Mutating a minibinder against a winged helix-turn-helix regulator

The starting design was a 72-residue minibinder set against a mostly helical face of a winged helix-turn-helix transcriptional regulator from Alphaproteobacteria.

Target sequence: MLDPTLAALSDPNRRAILARLAEGEATVAEIAAPLPISQPAVSHHLKVLEEAGLILRRVDGQRRPCRIAPDALAPLEAWITRLRSAMEHNYQHLDAILAEAPEGD

Starting binder: DEEEEEEEELEEEFVAAAEFLIALLRNAKDPELKRRAKRLLKILAEMGFASGDFKEVMEEAFEAIAEDDEEQ

Co-folded model of the target and the binder:
């Protein structure tokens, strides 16, 4: 099953949106201005990013600026740590086989 | 083959994650977020996928890490 964070990151437009938000808060209009996608499409992408926990929205009068969520990295940290642990298990098995042979330093 | 497609999808996921982490490392104002992003990029570099796209993004990641280290 695909992690919601990874699904959100799989679209290059969503990655471009996140790259913009890494520089600072932005509204839908500010995000859309330099991109080759419409404001409604940006708004849809922002909903996906918000549901994945990557961004937060706030209300500031009539403005609805978005920013990177403080805990945006938590799902990525869990995913990468899980995969590294699986790879280390495979390396430990290989290391046990290789430990029967002497190695130079 | 299904195993080749699975590995290609995983590499694409790592490339996508690395791009996001690089953007955070270079641009985020929160120093804790930058440190977490840097740590994750170093872990991704250890995974060593052969894809040209992965190698390119990790070269960019190493540049961002080096730039951040010089500023610290």
């Amino acid at each position: 099953m695909l992690d919601p964070t990874l699904a959100a990151l799989s679209d290059p437009n969503r990655r471009a949106i996140l790259a913009r938000l890494a520089e600072g808060e932005a509204t839908v209009a500010e995000i859309a201005a330099p991109l080759p996608i419409s404001q409604p499409a940006v708004s849809h992408h922002l909903k996906v990013l918000e549901e994945a926990g990557l961004i937060l929205r706030r209300v500031d009068g009539q403005r609805r600026p978005c920013r990177i969520a403080p805990d945006a990295l938590a799902p990525l940290e869990a995913w990468i740590t899980r995969l590294r642990s699986a790879m280390e298990h495979n390396y430990q098995h290989l290391d046990a086989i290789l430990a029967e042979a002497p190695e130079g330093d | 083959d299904e195993e080749e497609e699975e590995e290609e999808e995983l590499e694409e996921e790592f490339v996508a994650a690395a791009e996001f982490l690089i953007a955070l490392l270079r641009n985020a104002k929160d120093p804790e977020l930058k440190r977490r992003a840097k740590r994750l990029l170093k872990i991704l570099a250890e995974m060593g996928f052969a894809s040209g796209d992965f190698k390119e993004v990790m070269e960019e990641a190493f540049e961002a890490i080096a730039e951040d280290d010089e500023e610290q």

Binder helix 1 laid E13 and F14 against target W79, placed F20 among target L9, L18, L54 and L76, and paired E19 with target R15. Along binder helix 2, L33, L40, I43, L44 and M47 followed the target from L73 to M87, while R36 and E46 formed salt bridges with target E77 and R84.

All structures and mutational effects here were predicted by computer, and none was measured. Each mutant was built on and compared with the template, the best design up to that point.

Mutant 1. A16→N + A17→S gave a predicted gain in binding. In helix 1, A16 had rested on target L9 and R15; asparagine kept those contacts and added a hydrogen bond to R15. S17 settled against target L76, which alanine had only grazed. The hydrogen bond was a plausible cause, though neither mutation was tried alone. This mutant became the template.

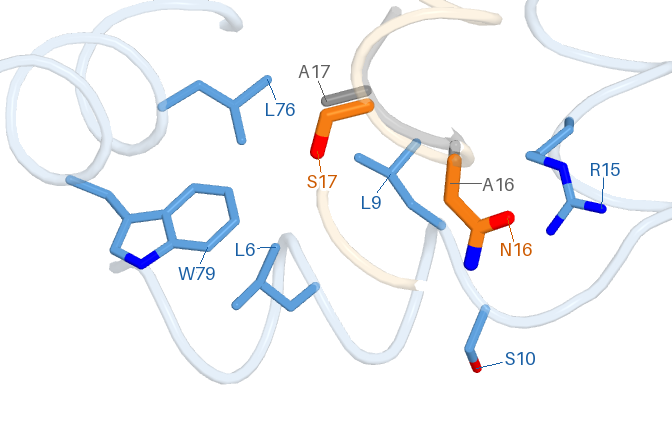
A16→N + A17→S near target L9, R15 and L76, with old side chains gray, new ones orange and target residues blue. In every panel, a dashed line is a polar contact in that particular model; the text follows the consensus of the predictions, so the two can differ.

Mutant 2. E13→D + A28→I + R36→F was predicted to weaken binding severely, and no reliable complex emerged. In helix 2, R36 had hydrogen-bonded to the backbone of target P70, lain against L73 and paired with E77. Phenylalanine can make neither polar interaction, a likely cost. Shortening E13 beside target L6 and W79, or enlarging loop residue A28 near target A22, may also have mattered.

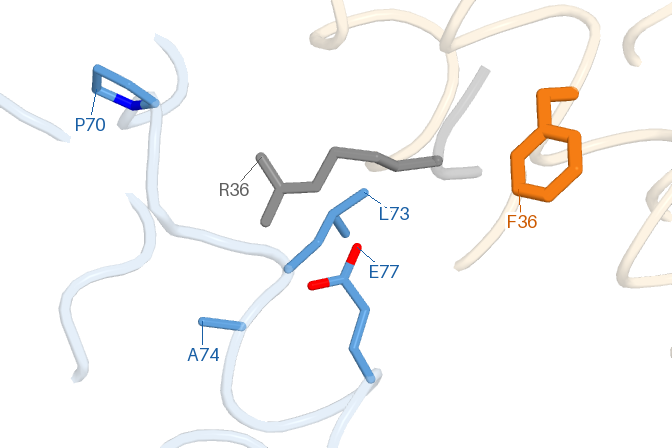
R36→F, overlaid on the template's pose, with target P70, L73, A74 and E77.

Mutant 3. With L40→F + E46→K, both in helix 2, predicted affinity decreased. F40 touched target L76, E77 and I80 as leucine had, but binder I43 and L44 came away from I80, suggesting that the ring propped the helix off the surface. K46 found no stable partner and put a positive charge where glutamate had been marginally touching target R84.

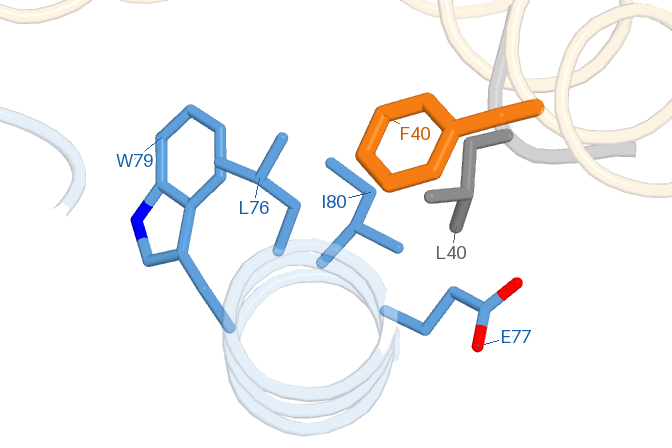
L40→F beside target L76, E77, W79 and I80.

Mutant 4. E13→A + I43→M + M47→I left predicted binding about level, and the template was kept. A13 still met target L6 and W79, so the glutamate's charge seemed dispensable. In helix 2, M43 held target I80 and traded R84 for T81, while I47 kept R84 and M87 but lost L83. These hydrophobic swaps appeared tolerable, although opposing effects could have cancelled.

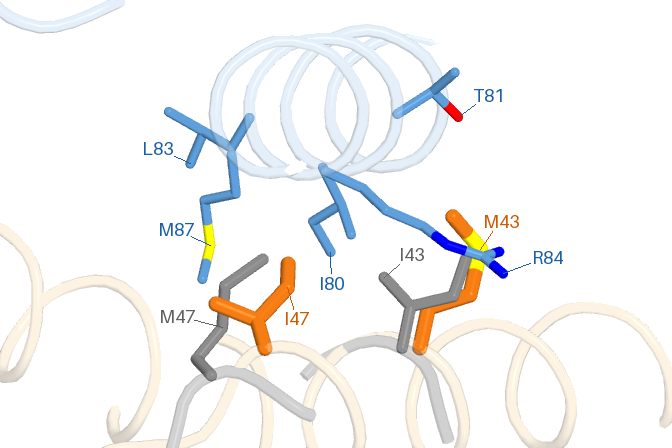
M47→I and I43→M along target I80, T81, L83, R84 and M87.

Mutant 5. E13→W + F14→Y, adjacent in helix 1, brought a large predicted loss. W13 took over the contacts with target L6 and W79, but Y14 no longer held W79 or L83, and binder L10 also left W79. The bulky indole may have displaced its neighbors from the target tryptophan, or the tyrosine hydroxyl may have suited that nonpolar patch poorly.

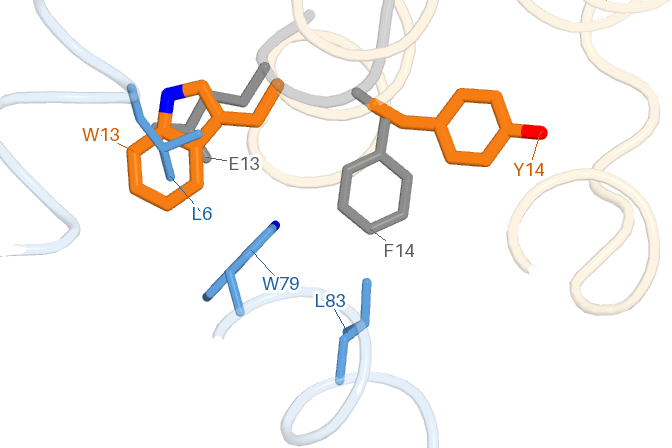
E13→W and F14→Y with target L6, W79 and L83.

Mutant 6. E13→V + E19→D + L33→V was predicted to diminish binding. In helix 1, V13 retained target L6 and W79, and D19 retained the salt bridge to R15. The shorter V33, in helix 2, scarcely reached target L73, and binder F20 and L21 lost that leucine too. Thinner coverage of L73 offered one explanation.

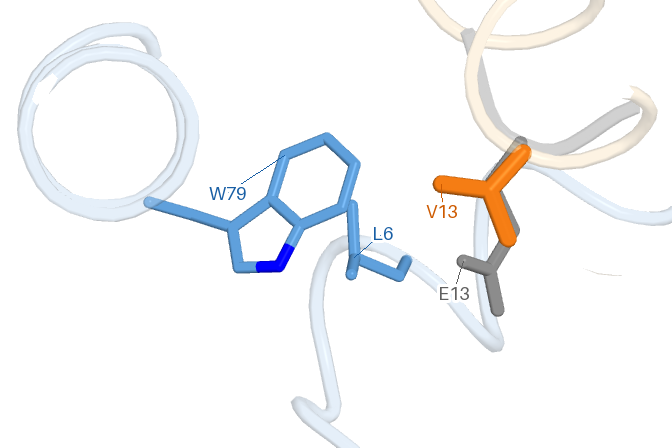
E13→V next to target L6 and W79.

Mutant 7. Predicted affinity decreased sharply with E13→Y + E19→D + L44→K. Y13 added target L2 to its partners, while D19 kept its charge pairing with target R15 but lost the packing. In helix 2, K44 all but left target I80, and binder I43 and M47 lost R84. Replacing leucine with a charged residue at a hydrophobic contact probably loosened this helix.

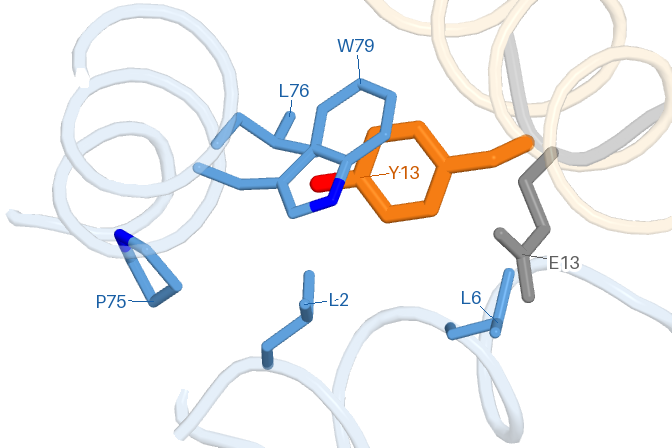
E13→Y among target L2, L6, P75, L76 and W79.

Mutant 8. F14→Y + M47→F made no appreciable difference to predicted binding and was not adopted. This time Y14 stayed on target W79 and L83, although binder L10 again lost W79. F47 covered target L83 and M87 without R84. Tyrosine could thus be accommodated at 14, which shifted suspicion for mutant 5 toward W13 or the pairing of two large rings.

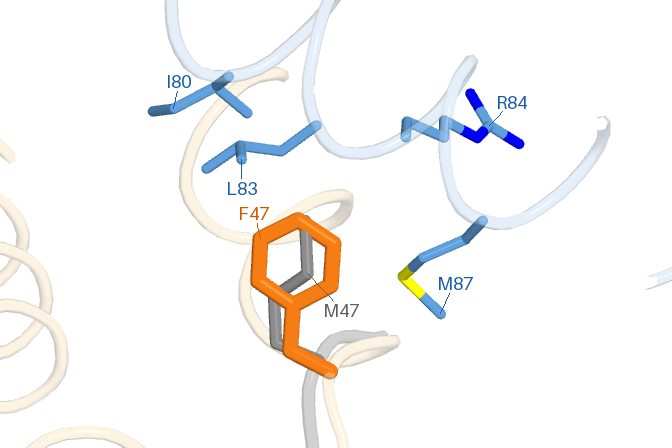
M47→F beside target I80, L83, R84 and M87.

Mutant 9. L10→Y + I43→E was predicted to weaken binding. Early in helix 1, Y10 lay on target L83 instead of W79, and binder F14 lost W79 as well. E43 kept target I80 but lost R84, forming no salt bridge despite its charge. Either reduced packing on W79 or a carboxylate beside nonpolar I80 could have been responsible.

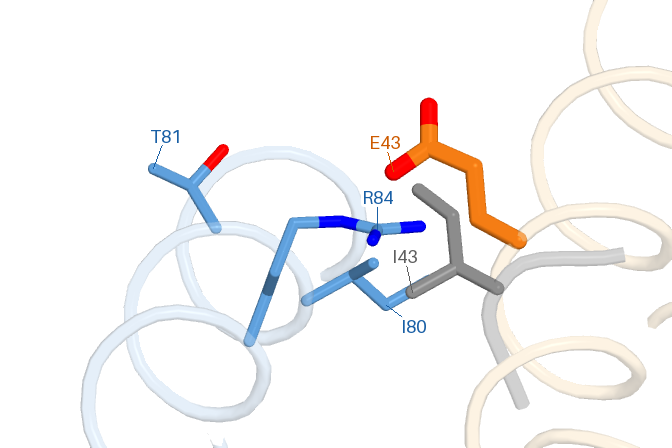
I43→E with target I80, T81 and R84.

Mutant 10. A large predicted loss followed A23→F + R36→K + R39→K. In helix 1, F23 lacked the contact alanine had made with target A19. K36 lost arginine's bonds to target P70 and E77 and only brushed L73. Nearby K39, at a previously marginal position, took up the E77 salt bridge. Positive charge alone apparently could not reproduce arginine's several contacts, though the bulk of F23 was also suspect.

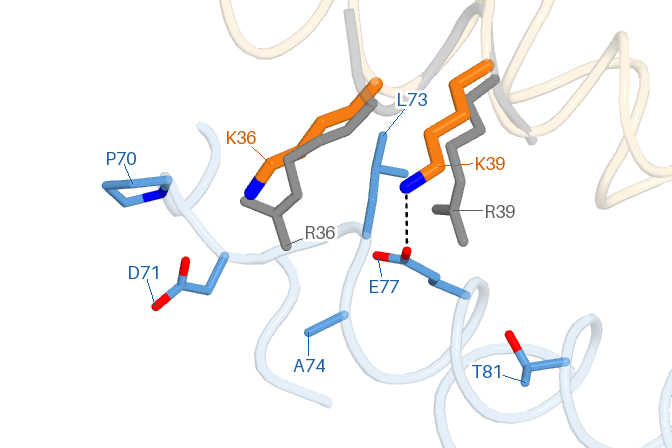
R36→K and R39→K near target P70, L73, E77 and T81.

Mutant 11. F14→V + A37→K was predicted to diminish binding greatly, leaving no trustworthy binding mode. Valine may have been too short to span target W79 and L83 as phenylalanine had. In helix 2, A37 had sat at the fringe of target L73, where a long, charged lysine may have fitted badly.

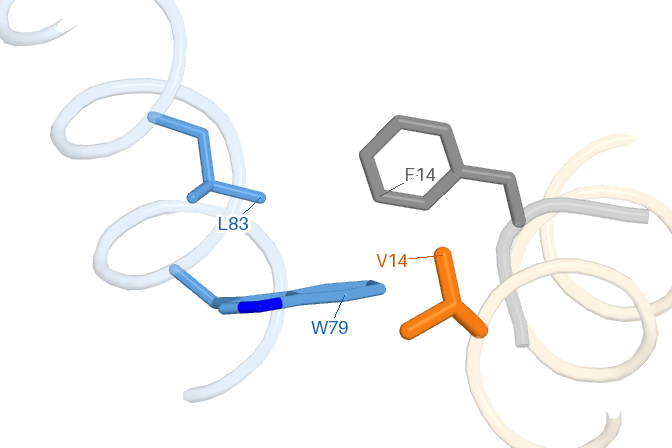
F14→V, superimposed on the template's pose, with target W79 and L83.

Mutant 12. For E19→D + M47→V, predicted affinity decreased. D19 preserved both packing and salt bridge with target R15. V47 held target L83 and R84 but fell short of M87, which binder A50 picked up, and binder F14 lost W79 and L83. Every mutant carrying D19 had fared worse, but its persistent salt bridge left the reason unclear.

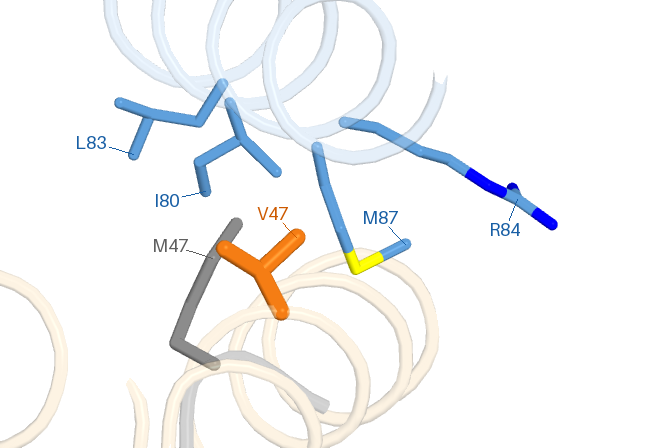
M47→V against target I80, L83, R84 and M87.

Mutant 13. L21→N + L44→H produced a steep predicted loss, with no dependable placement of the binder. L21 in helix 1 had covered target L73, and L44 in helix 2 had covered target I80. Polar replacements probably weakened these hydrophobic contacts and may have disturbed the binder's own core.

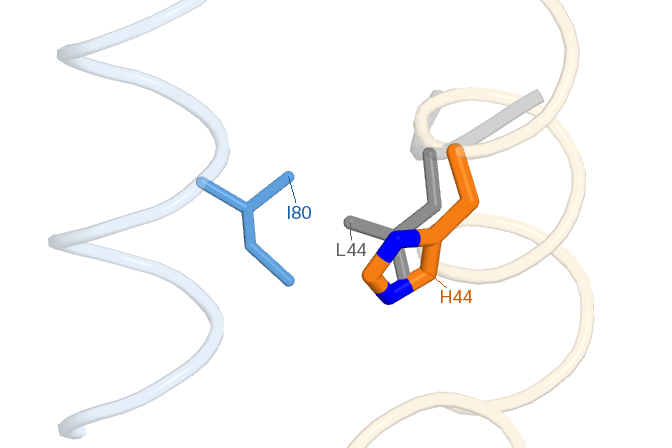
L44→H, laid over the template's pose, beside target I80.

Mutant 14. E13→M + N16→T + F20→V, all in helix 1, was predicted to weaken binding greatly. M13 added target L2, T16 lost the hydrogen bond to target R15, and V20 touched only L9 and R15, giving up L18, L54, L73 and L76. The binder shifted, and its F14 left target W79. The missing hydrogen bond, the lost ring or two β-branched residues, which favor helices poorly, could each have contributed.

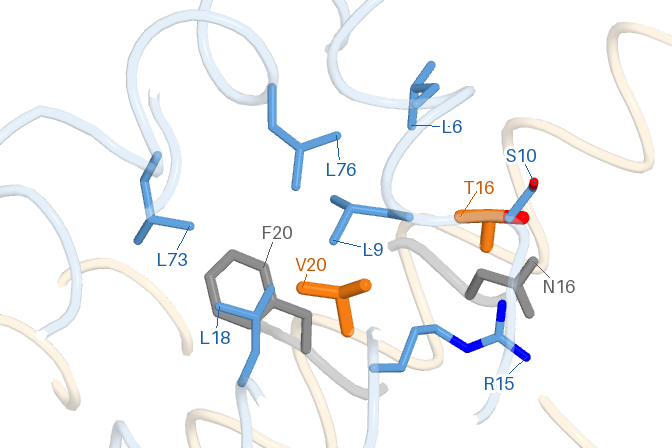
F20→V and N16→T with target L9, R15, L18, L73 and L76.

Mutant 15. N16→D + L24→M + A28→S resulted in a large predicted loss. D16 exchanged asparagine's packing and hydrogen bond for a salt bridge with target R15. Farther along helix 1, M24 gained target L18 and A19 but lost L73, while S28 remained peripheral. The binder moved, taking its L10 and E13 off target W79, so the new contacts seemed to come at the expense of the earlier fit.

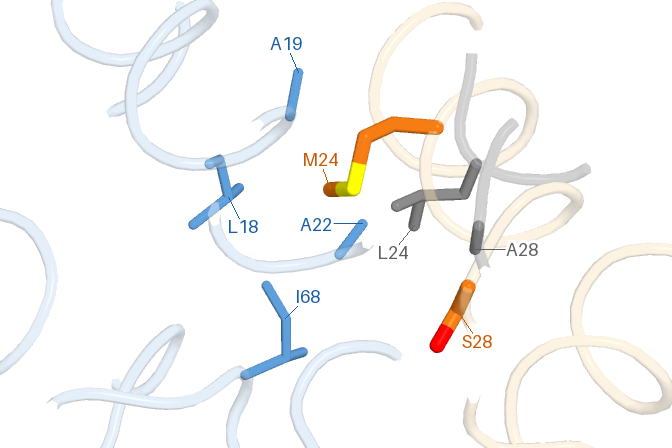
L24→M and A28→S near target L18, A19, A22 and I68, with the old binder laid onto the new pose.

Mutant 16. F14→I + F20→A + M47→I was predicted to strengthen binding. I14 kept target W79 and L83, and I47 kept L83, R84 and M87. A20 touched just target L9 and R15, while binder loop residue K29 gained a backbone hydrogen bond with target A22 and packed against E23. N16 lost some packing but still hydrogen-bonded to target R15.

Removing the ring may have let the binder reseat. V20 had made the same contacts in mutant 14, where K29 also reached the target, so those changes alone did not explain the gain; alanine's helix preference or the retained N16 might have made the difference. No single mutation could be credited, and all three entered the template.

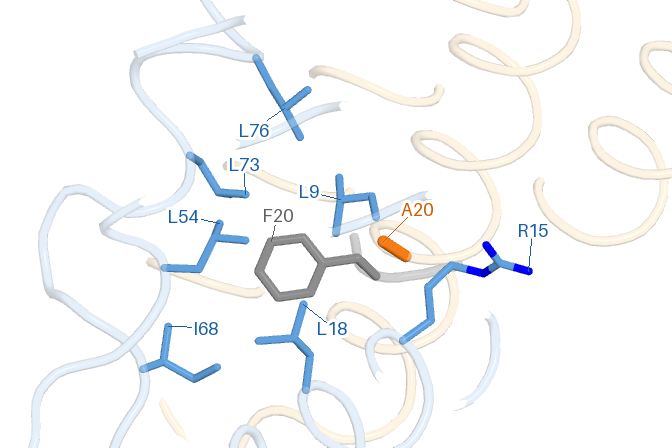
F20→A with target L9, R15, L18, L54, L73 and L76.

Mutant 17. I14→M + N27→F + R36→W was predicted to diminish binding severely, and no credible complex was obtained. I14 had rested on target W79 and L83, and N27, ending helix 1, had skimmed target A19, A22 and E23. Tryptophan could not replace the salt bridge from R36 to target E77. Every R36 replacement had now accompanied a large predicted loss, though always alongside other mutations.

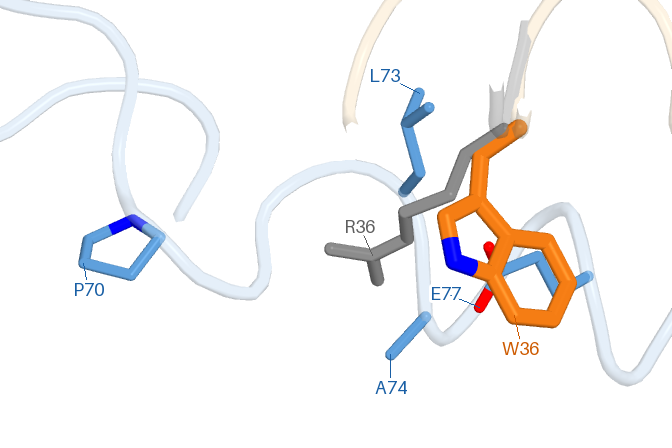
R36→W, placed on the template's pose, with target P70, L73, A74 and E77.

The best design was mutant 16, carrying F14→I + A16→N + A17→S + F20→A + M47→I. Its interface was modelled confidently, and its predicted binding was far stronger than the starting design's.

Final binder: DEEEEEEEELEEEIVNSAEALIALLRNAKDPELKRRAKRLLKILAEIGFASGDFKEVMEEAFEAIAEDDEEQ

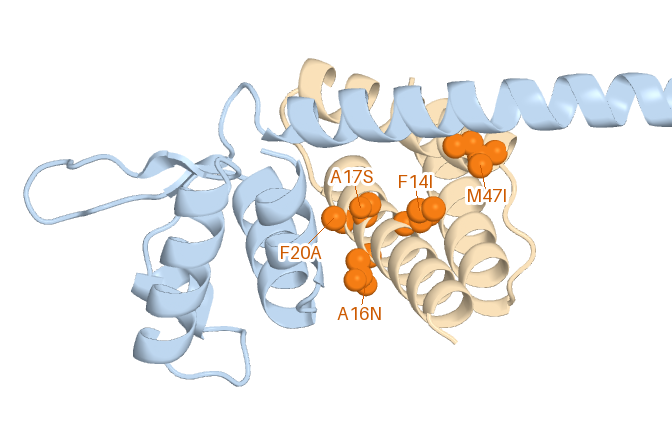
The final complex, with the target pale blue, the binder pale orange and side chains that differ from the start as orange spheres.

The predictions favored continuous hydrophobic coverage of the target: binder L10 and I14 on W79 and L83, L21 and L33 on L73, L40, I43 and L44 on I80, and I47 on L83, R84 and M87. Medium-sized aliphatic side chains served well, and positions 14 and 47 also tolerated aromatics. Alanine sufficed at 20 despite its fewer contacts.

Around this surface, they favored binder N16 and E19 engaging target R15, R36 joining target P70 and E77, and the K29 backbone meeting target A22. They argued against replacing N16 or R36, shortening E19, placing large rings at 13, 23 or 40, using valine at 14, 20, 33 or 47, and putting polar or charged residues at 21, 43 or 44. Because mutations always came in combination, each of these preferences remained an inference.